The starting design is a 67-residue minibinder with three helices, and its target is a bacterial CENP-V/GFA domain-containing protein. The binder's second helix does most of the touching, laying hydrophobic side chains across a target surface rich in aromatic rings. The third helix adds contacts alongside it, while the first engages mainly at its far end.

Target sequence: MQTLAGQCLCGEVQFQATADSPDIWVCHCRMCRQWVSTGFMAVHVERLDIDRGDRLQWYPSSDWGERGFCSHCGSSLFWRGRGPATGHLAVSAGALSEPSALLLKGHIFVDEKPAYYDYSDAGERLTGAEVMADFD

Starting design: GKKRLKELIEELLSQFDPFFFLFAYILNRRFKKKGGGGSSKEKKKIKKAKKAIKEFKKKLEEVEKEQ

Predicted structure:
């Protein structure tokens, strides 16, 4: 377990996140691209402690998920599960204070990624079908 | 045809949240790497994730069959 500190662009949302490993996975689905333009670079965390959160708001982007953002500066910060997905948390890699601790490990929903961008890392590339097949 | 199927799949994904599948995938891979020796809390989360993915696959098949 590692504790990772972070904040939004303006500093009005400040947090600490506890993660098993500092691995970045990028989601290229349409919803993530609408939210942050390319892919959402996420670190899965076990716990999120909000030190300052007056400007933190949550948008219910789906029945099973909501997205946390700063209402002052607009920073996209968090995803957390709803309903059956309750208890699951992720933080934006870009919001974390120590980028050198993070490792890009892979990408999902690459079948939804448009052709106008790509990443040069050697991590895994999985389509949506490949992710779901892992649970067979 | 194809336009209707794509619209129905997109609506289904918005209900089940495509980002949830990323989380479920990561957790399942860590659990397999530990040889299934995760905590009882991890086992419960994985069981719930597998059930949710099975439900999504069933609904996806129903949508594709309607095509």

Every structure here is computed, and every effect on binding is a prediction drawn from the modelled interface rather than a measurement. Each variant is built on, and compared with, the working design, meaning the best one so far.

The first variant combines E10I and F21K, and it is predicted to bind more weakly. In the starting design, binder Glu10 only grazes target Arg30, whereas binder Phe21 rests against the target's Phe109 and Met132. A charged lysine would plausibly suit those greasy neighbours poorly, but the variant cannot be placed reliably on the target, and neither mutation is tested alone. The starting design stays.

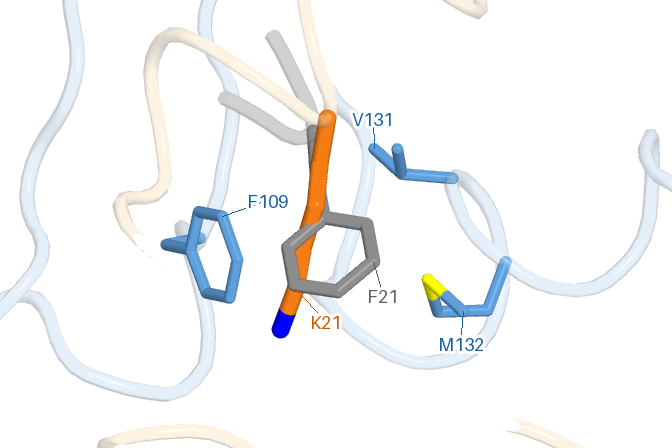
F21K beside target Phe109, Val131 and Met132, with the old side chain in gray, the new one in orange and target residues in blue. Each close-up shows one of several predicted models, with close polar atoms joined by dashes; a bond that most other predictions lack is treated as absent in the text.

Together, S14E, F19M and R29E are predicted to be helpful. Binder Ser14 hardly reaches the target, but glutamate there forms a salt bridge with target Arg30 and leans on Met31. Binder Met19 keeps the phenylalanine's contacts with target Cys27, Cys32, Phe40 and Trp79 while giving up Ala42 and Ala90. R29E looks less favorable, trading a salt bridge to target Glu124 for a negative charge near target Asp134, so the other mutations may be outweighing it. All three enter the working design.

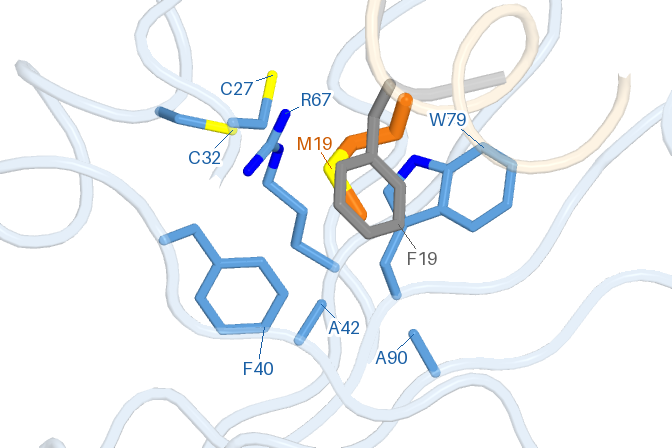
F19M among target Cys27, Cys32, Phe40 and Trp79.

With F23M alone, the design is predicted to bind more tightly. Old and new side chains touch the same target residues: His44, Trp79, His88 and Ala90. The contacts therefore offer little explanation, though flexible methionine may settle among these rings more easily than a rigid phenyl group. Elsewhere, the binder's own Arg30 gains a hydrogen bond to the backbone of target Ser21. Met23 is carried forward.

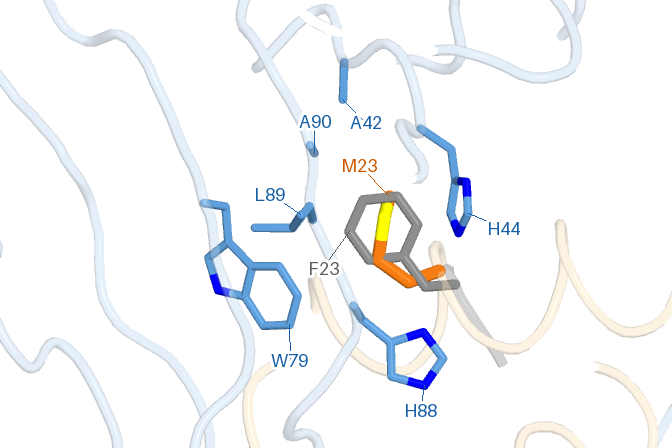
F23M next to target His44, Trp79, His88 and Ala90.

Pairing F16A with E29R is predicted to be helpful. Binder Ala16 still touches target Trp64, so that contact does not require a large ring. Restoring the binder's Arg29 removes the negative charge near target Asp134, recovers the salt bridge with target Glu124 and lays the side chain against target Trp25. Better charge matching is a likely contributor, although the pair is not separated. Both mutations are kept.

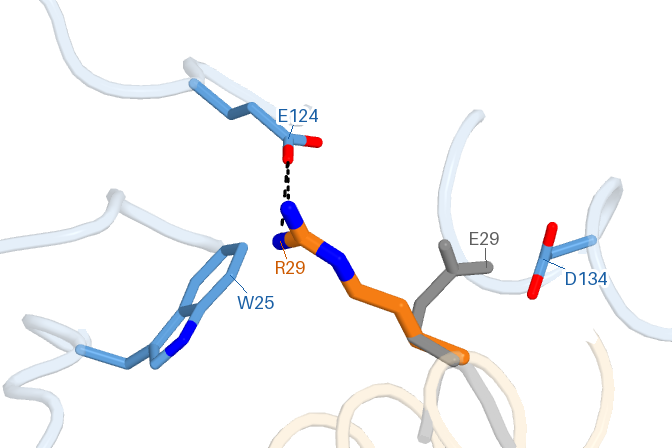
E29R with target Trp25, Glu124 and Asp134.

A variant carrying E10R, K47E and A49T is predicted to bind more tightly. Where binder Ala49 just brushes target His88, threonine supplies a hydroxyl and makes a hydrogen bond. That is the most visible gain, since binder position 47 has no lasting contact either way and the new Arg10 sits near another positive charge, target Arg30. Still, the credit belongs to the group, and all three join the working design.

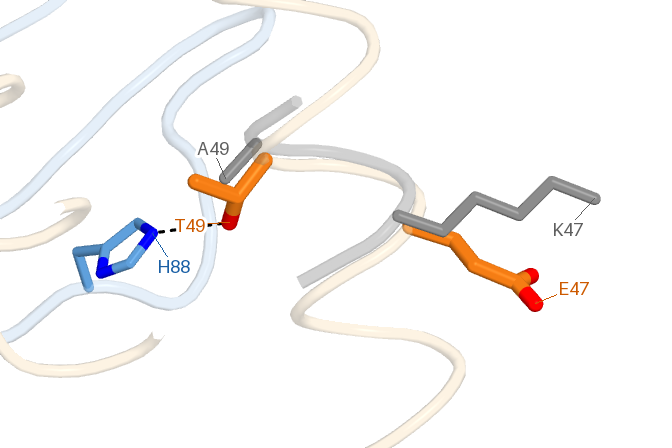
A49T and K47E, shown with target His88.

On its own, F20R is predicted to be very harmful. Binder Phe20 nestles among target Trp64, Trp79, Ala85 and His88. Arginine reaches most of these but loses His88, and nearby the binder's Asp17 loses its salt bridge to target Arg67. The likely lesson is that this aromatic pocket prefers a neutral ring, and that a positive charge also unsettles the neighbouring loop. Phe20 stays.

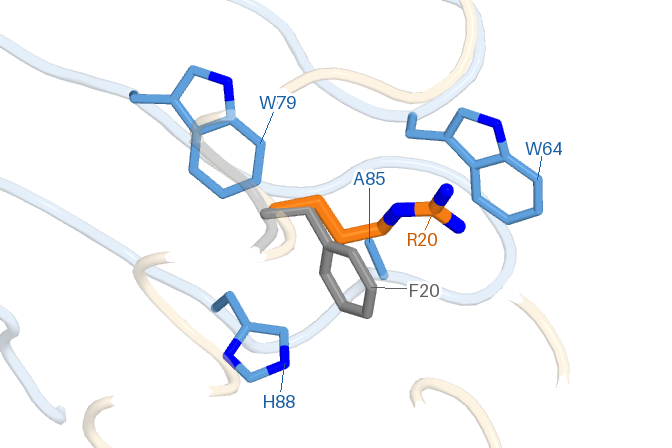
F20R among target Trp64, Trp79, Ala85 and His88.

Y25M is predicted to be harmless, with no real gain either. Like the tyrosine, binder Met25 lies against target Trp25, Leu126 and Val131, but it drops the contact with target Asp134 and the hydrogen bond to Glu124. This suggests that the hydroxyl is dispensable, although a new salt bridge from binder Arg29 to target Asp134 may compensate. The working design keeps Tyr25.

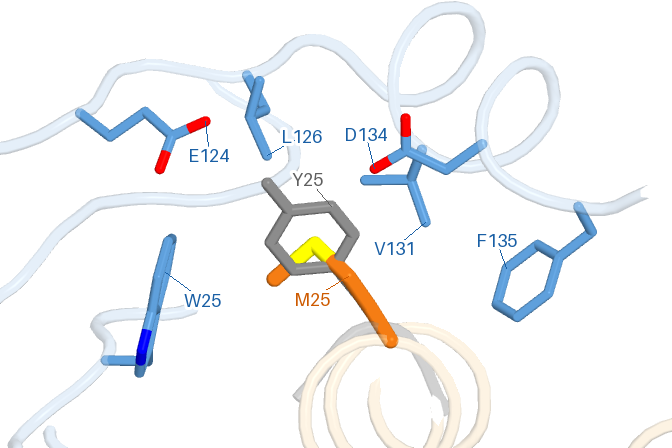
Y25M beside target Trp25, Glu124, Leu126 and Val131.

With E14D, F21Y and A52R, the design is predicted to bind far more weakly. The new contacts look reasonable and do not explain such a drop. Binder Asp14 pairs with target Arg30, where the glutamate had been resting on Met31. Binder Tyr21 retains target Phe109 and Met132, and binder Arg52 keeps target Trp64 while adding Pro84. A hydroxyl in a greasy patch or a bulky charge in place of alanine could each be costly. None of the three is kept.

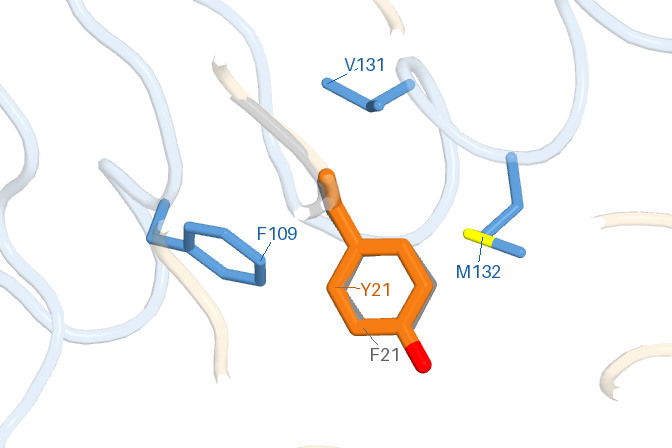
F21Y against target Phe109, Val131 and Met132.

The combination of K33R, K41R and K44E is predicted to leave binding about the same. None of the original lysines holds a lasting contact with the target, and of the replacements only Arg33 skims it, at target Asp20. These positions seem too peripheral to matter much, and the working design is unchanged.

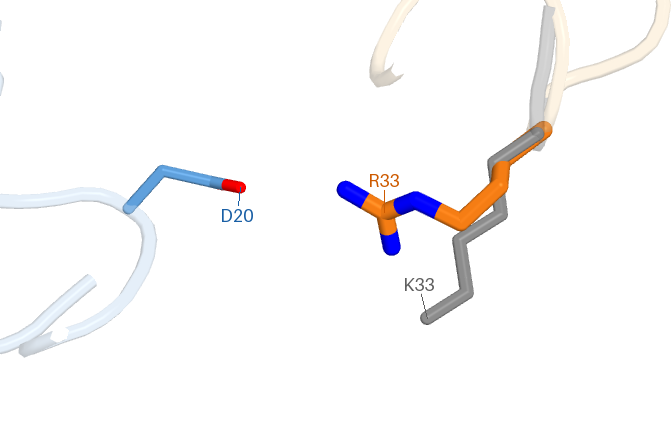
K33R near target Asp20.

D17E with F56M is predicted to be strongly harmful. Binder Asp17, in the loop before the second helix, hydrogen-bonds to target Ser62 and Trp79 and pairs with target Arg67. The longer glutamate keeps the salt bridge and reaches target Ser61, but loses the hydrogen bond to Trp79. Meanwhile, binder Met56 gives up the phenylalanine's contact with target Met132. Either loss could matter, and both mutations are dropped.

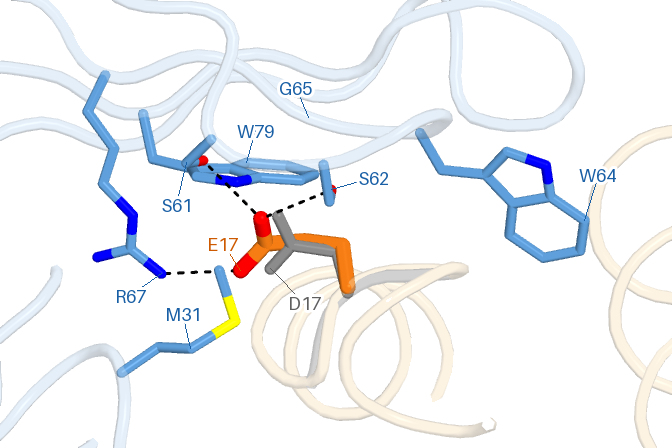
D17E with target Ser61, Ser62, Arg67 and Trp79.

Combining Y25M with K41R and E42Q is predicted to make little difference. Binder Met25 again covers target Trp25, Leu126 and Val131 without the tyrosine's hydrogen bond, while binder positions 41 and 42 have no stable target partner before or after. The working design stays as it is.

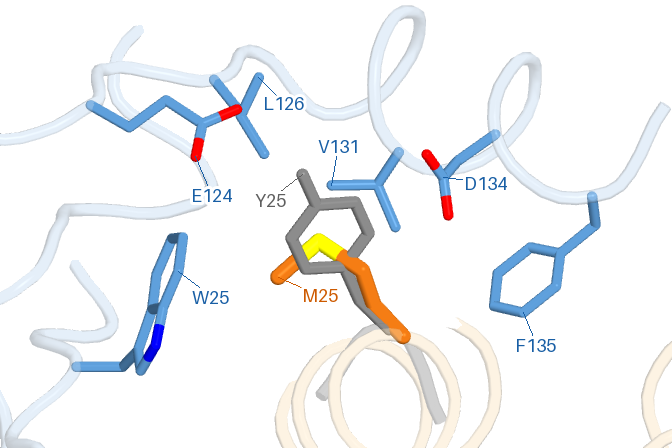
Y25M with target Trp25, Leu126, Val131 and Asp134.

E42Q by itself is predicted to be neutral. Binder Glu42 lies near target Asp20 in the starting model, but in the working design it has no persistent contact, and neither does glutamine. There is apparently little repulsion to relieve, and the mutation is not adopted.

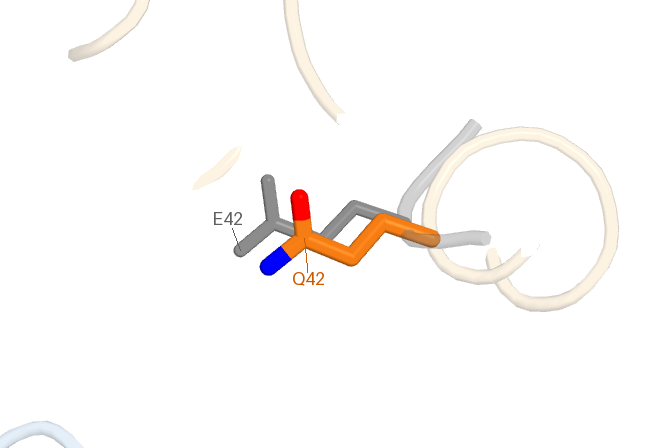
E42Q, with no target residue close enough to be drawn.

A variant with R10Q, Y25L and K32R is predicted to bind about as tightly as the working design. Binder Gln10 removes the positive charge near target Arg30, and binder Arg32 keeps the lysine's salt bridge to target Asp134 while adding a hydrogen bond to its backbone. Binder Leu25 holds on to target Trp25 and Asp134 but loses Glu124, Leu126 and Val131. Small gains and losses may cancel, and nothing is carried forward.

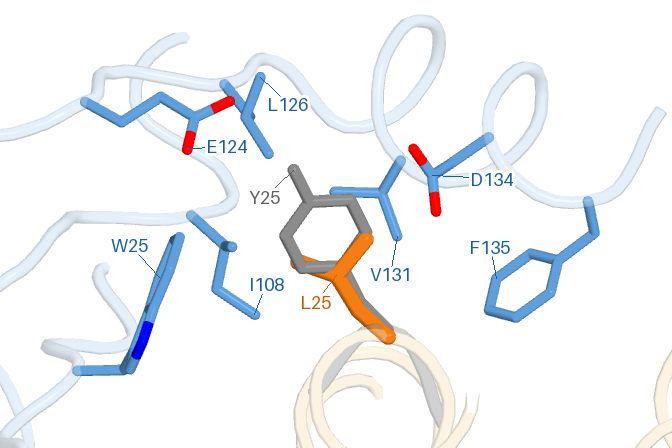
Y25L beside target Trp25, Leu126, Val131 and Asp134.

Together, D17E, Y25F and R30I are predicted to be harmful. This time binder Glu17 retains the hydrogen bond to target Trp79, and binder Phe25 preserves the tyrosine's packing without its hydrogen bond. The clearest loss is the binder's Arg30, which forms salt bridges with target Asp20 and Glu46 and hydrogen bonds with target His44 and the Ser21 backbone. Isoleucine merely rests against Ser21. That lost network is a plausible cause, though D17E remains a suspect too. The variant is set aside.

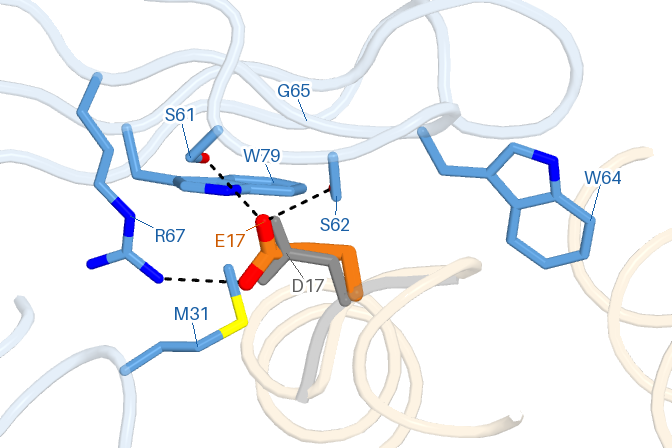
D17E among target Ser62, Trp64, Gly65, Arg67 and Trp79.

With M23L and A24M, the binder is predicted to bind much more weakly. Its Leu23 keeps the methionine's partners and adds target Leu89, while its Met24 extends from the alanine's partner, target Phe135, to His88. Yet binder Leu27 loses His88 and binder Lys50 loses Phe135. A branched side chain beside a much enlarged one may crowd the interface, so touching more residues need not mean fitting better. Neither mutation is kept.

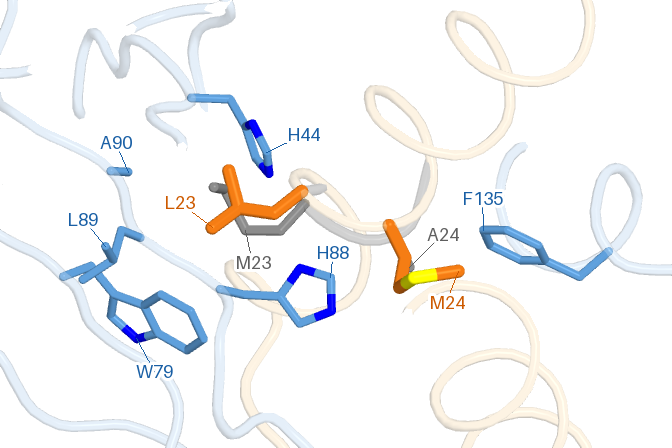
M23L and A24M with target His44, Trp79, His88 and Phe135.

Q15E with M23S is predicted to be harmless, though no improvement. Binder position 15 keeps its backbone hydrogen bond to target Asp63, despite now bringing a like charge close. Binder Ser23 gives up much of the methionine's packing but hydrogen-bonds to target His44 and His88. Because histidines offer polar atoms as well as flat faces, one kind of contact may be replacing the other. The working design retains Gln15 and Met23.

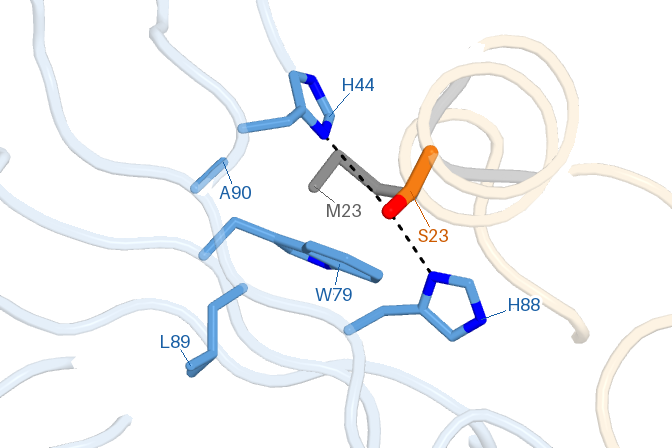
M23S next to target His44, Trp79 and His88.

K41R alone is predicted to have essentially no effect. Neither lysine nor arginine engages the target consistently from this spot on the third helix, and the charge is the same. Lys41 stays.

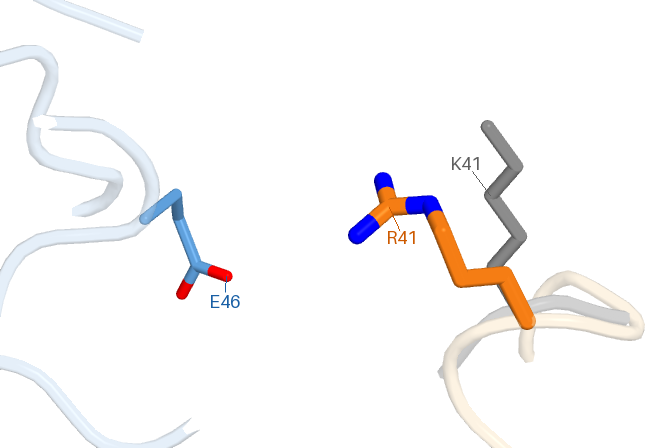
K41R, shown with target Glu46.

The best design overall is the one reached with E10R, K47E and A49T, and it is predicted to bind far more tightly than the start, with a confidently modelled interface. Its net mutations are E10R, S14E, F16A, F19M, F23M, K47E and A49T, since position 29 has returned to arginine.

Final design: GKKRLKELIRELLEQADPMFFLMAYILNRRFKKKGGGGSSKEKKKIEKTKKAIKEFKKKLEEVEKEQ

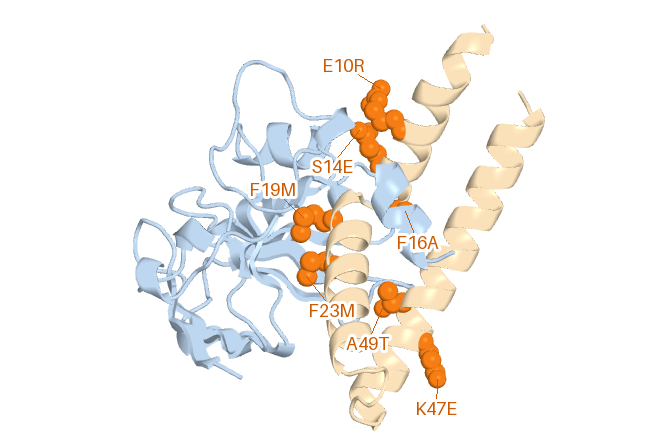
The whole final complex, with the target in pale blue, the binder in pale orange and side chains that differ from the start as orange spheres.

Against this target, the predictions favor a hydrophobic second helix with well-matched polar contacts at its ends. The clearest requirement is binder Phe20, whose ring sits by target Trp64 and Trp79 and is poorly replaced by arginine. Around it, the favored binder has Met19 by the target's cysteines, Phe21 against target Phe109 and Met132, and a small Ala24 facing target Phe135. At binder position 23, methionine beats phenylalanine, and serine appears tolerated. Position 25 is forgiving, accepting methionine and, alongside other mutations, leucine.

For polar contacts, the predictions favor keeping binder Asp17 by target Ser62, Arg67 and Trp79, binder Arg29 opposite target Glu124, and binder Arg30 by target Asp20 and Glu46. On the third helix, the favored binder offers Thr49 to target His88 and Phe56 to target Met132, while the mutations tried at its positions 41, 42 and 44 bring little. Besides avoiding F20R, be wary of lysine or tyrosine at binder position 21, glutamate at 17, extra bulk at 24 or 52, and the loss of Arg30. Each of these appears only in variants predicted to bind more weakly, though always with other mutations that may share the blame.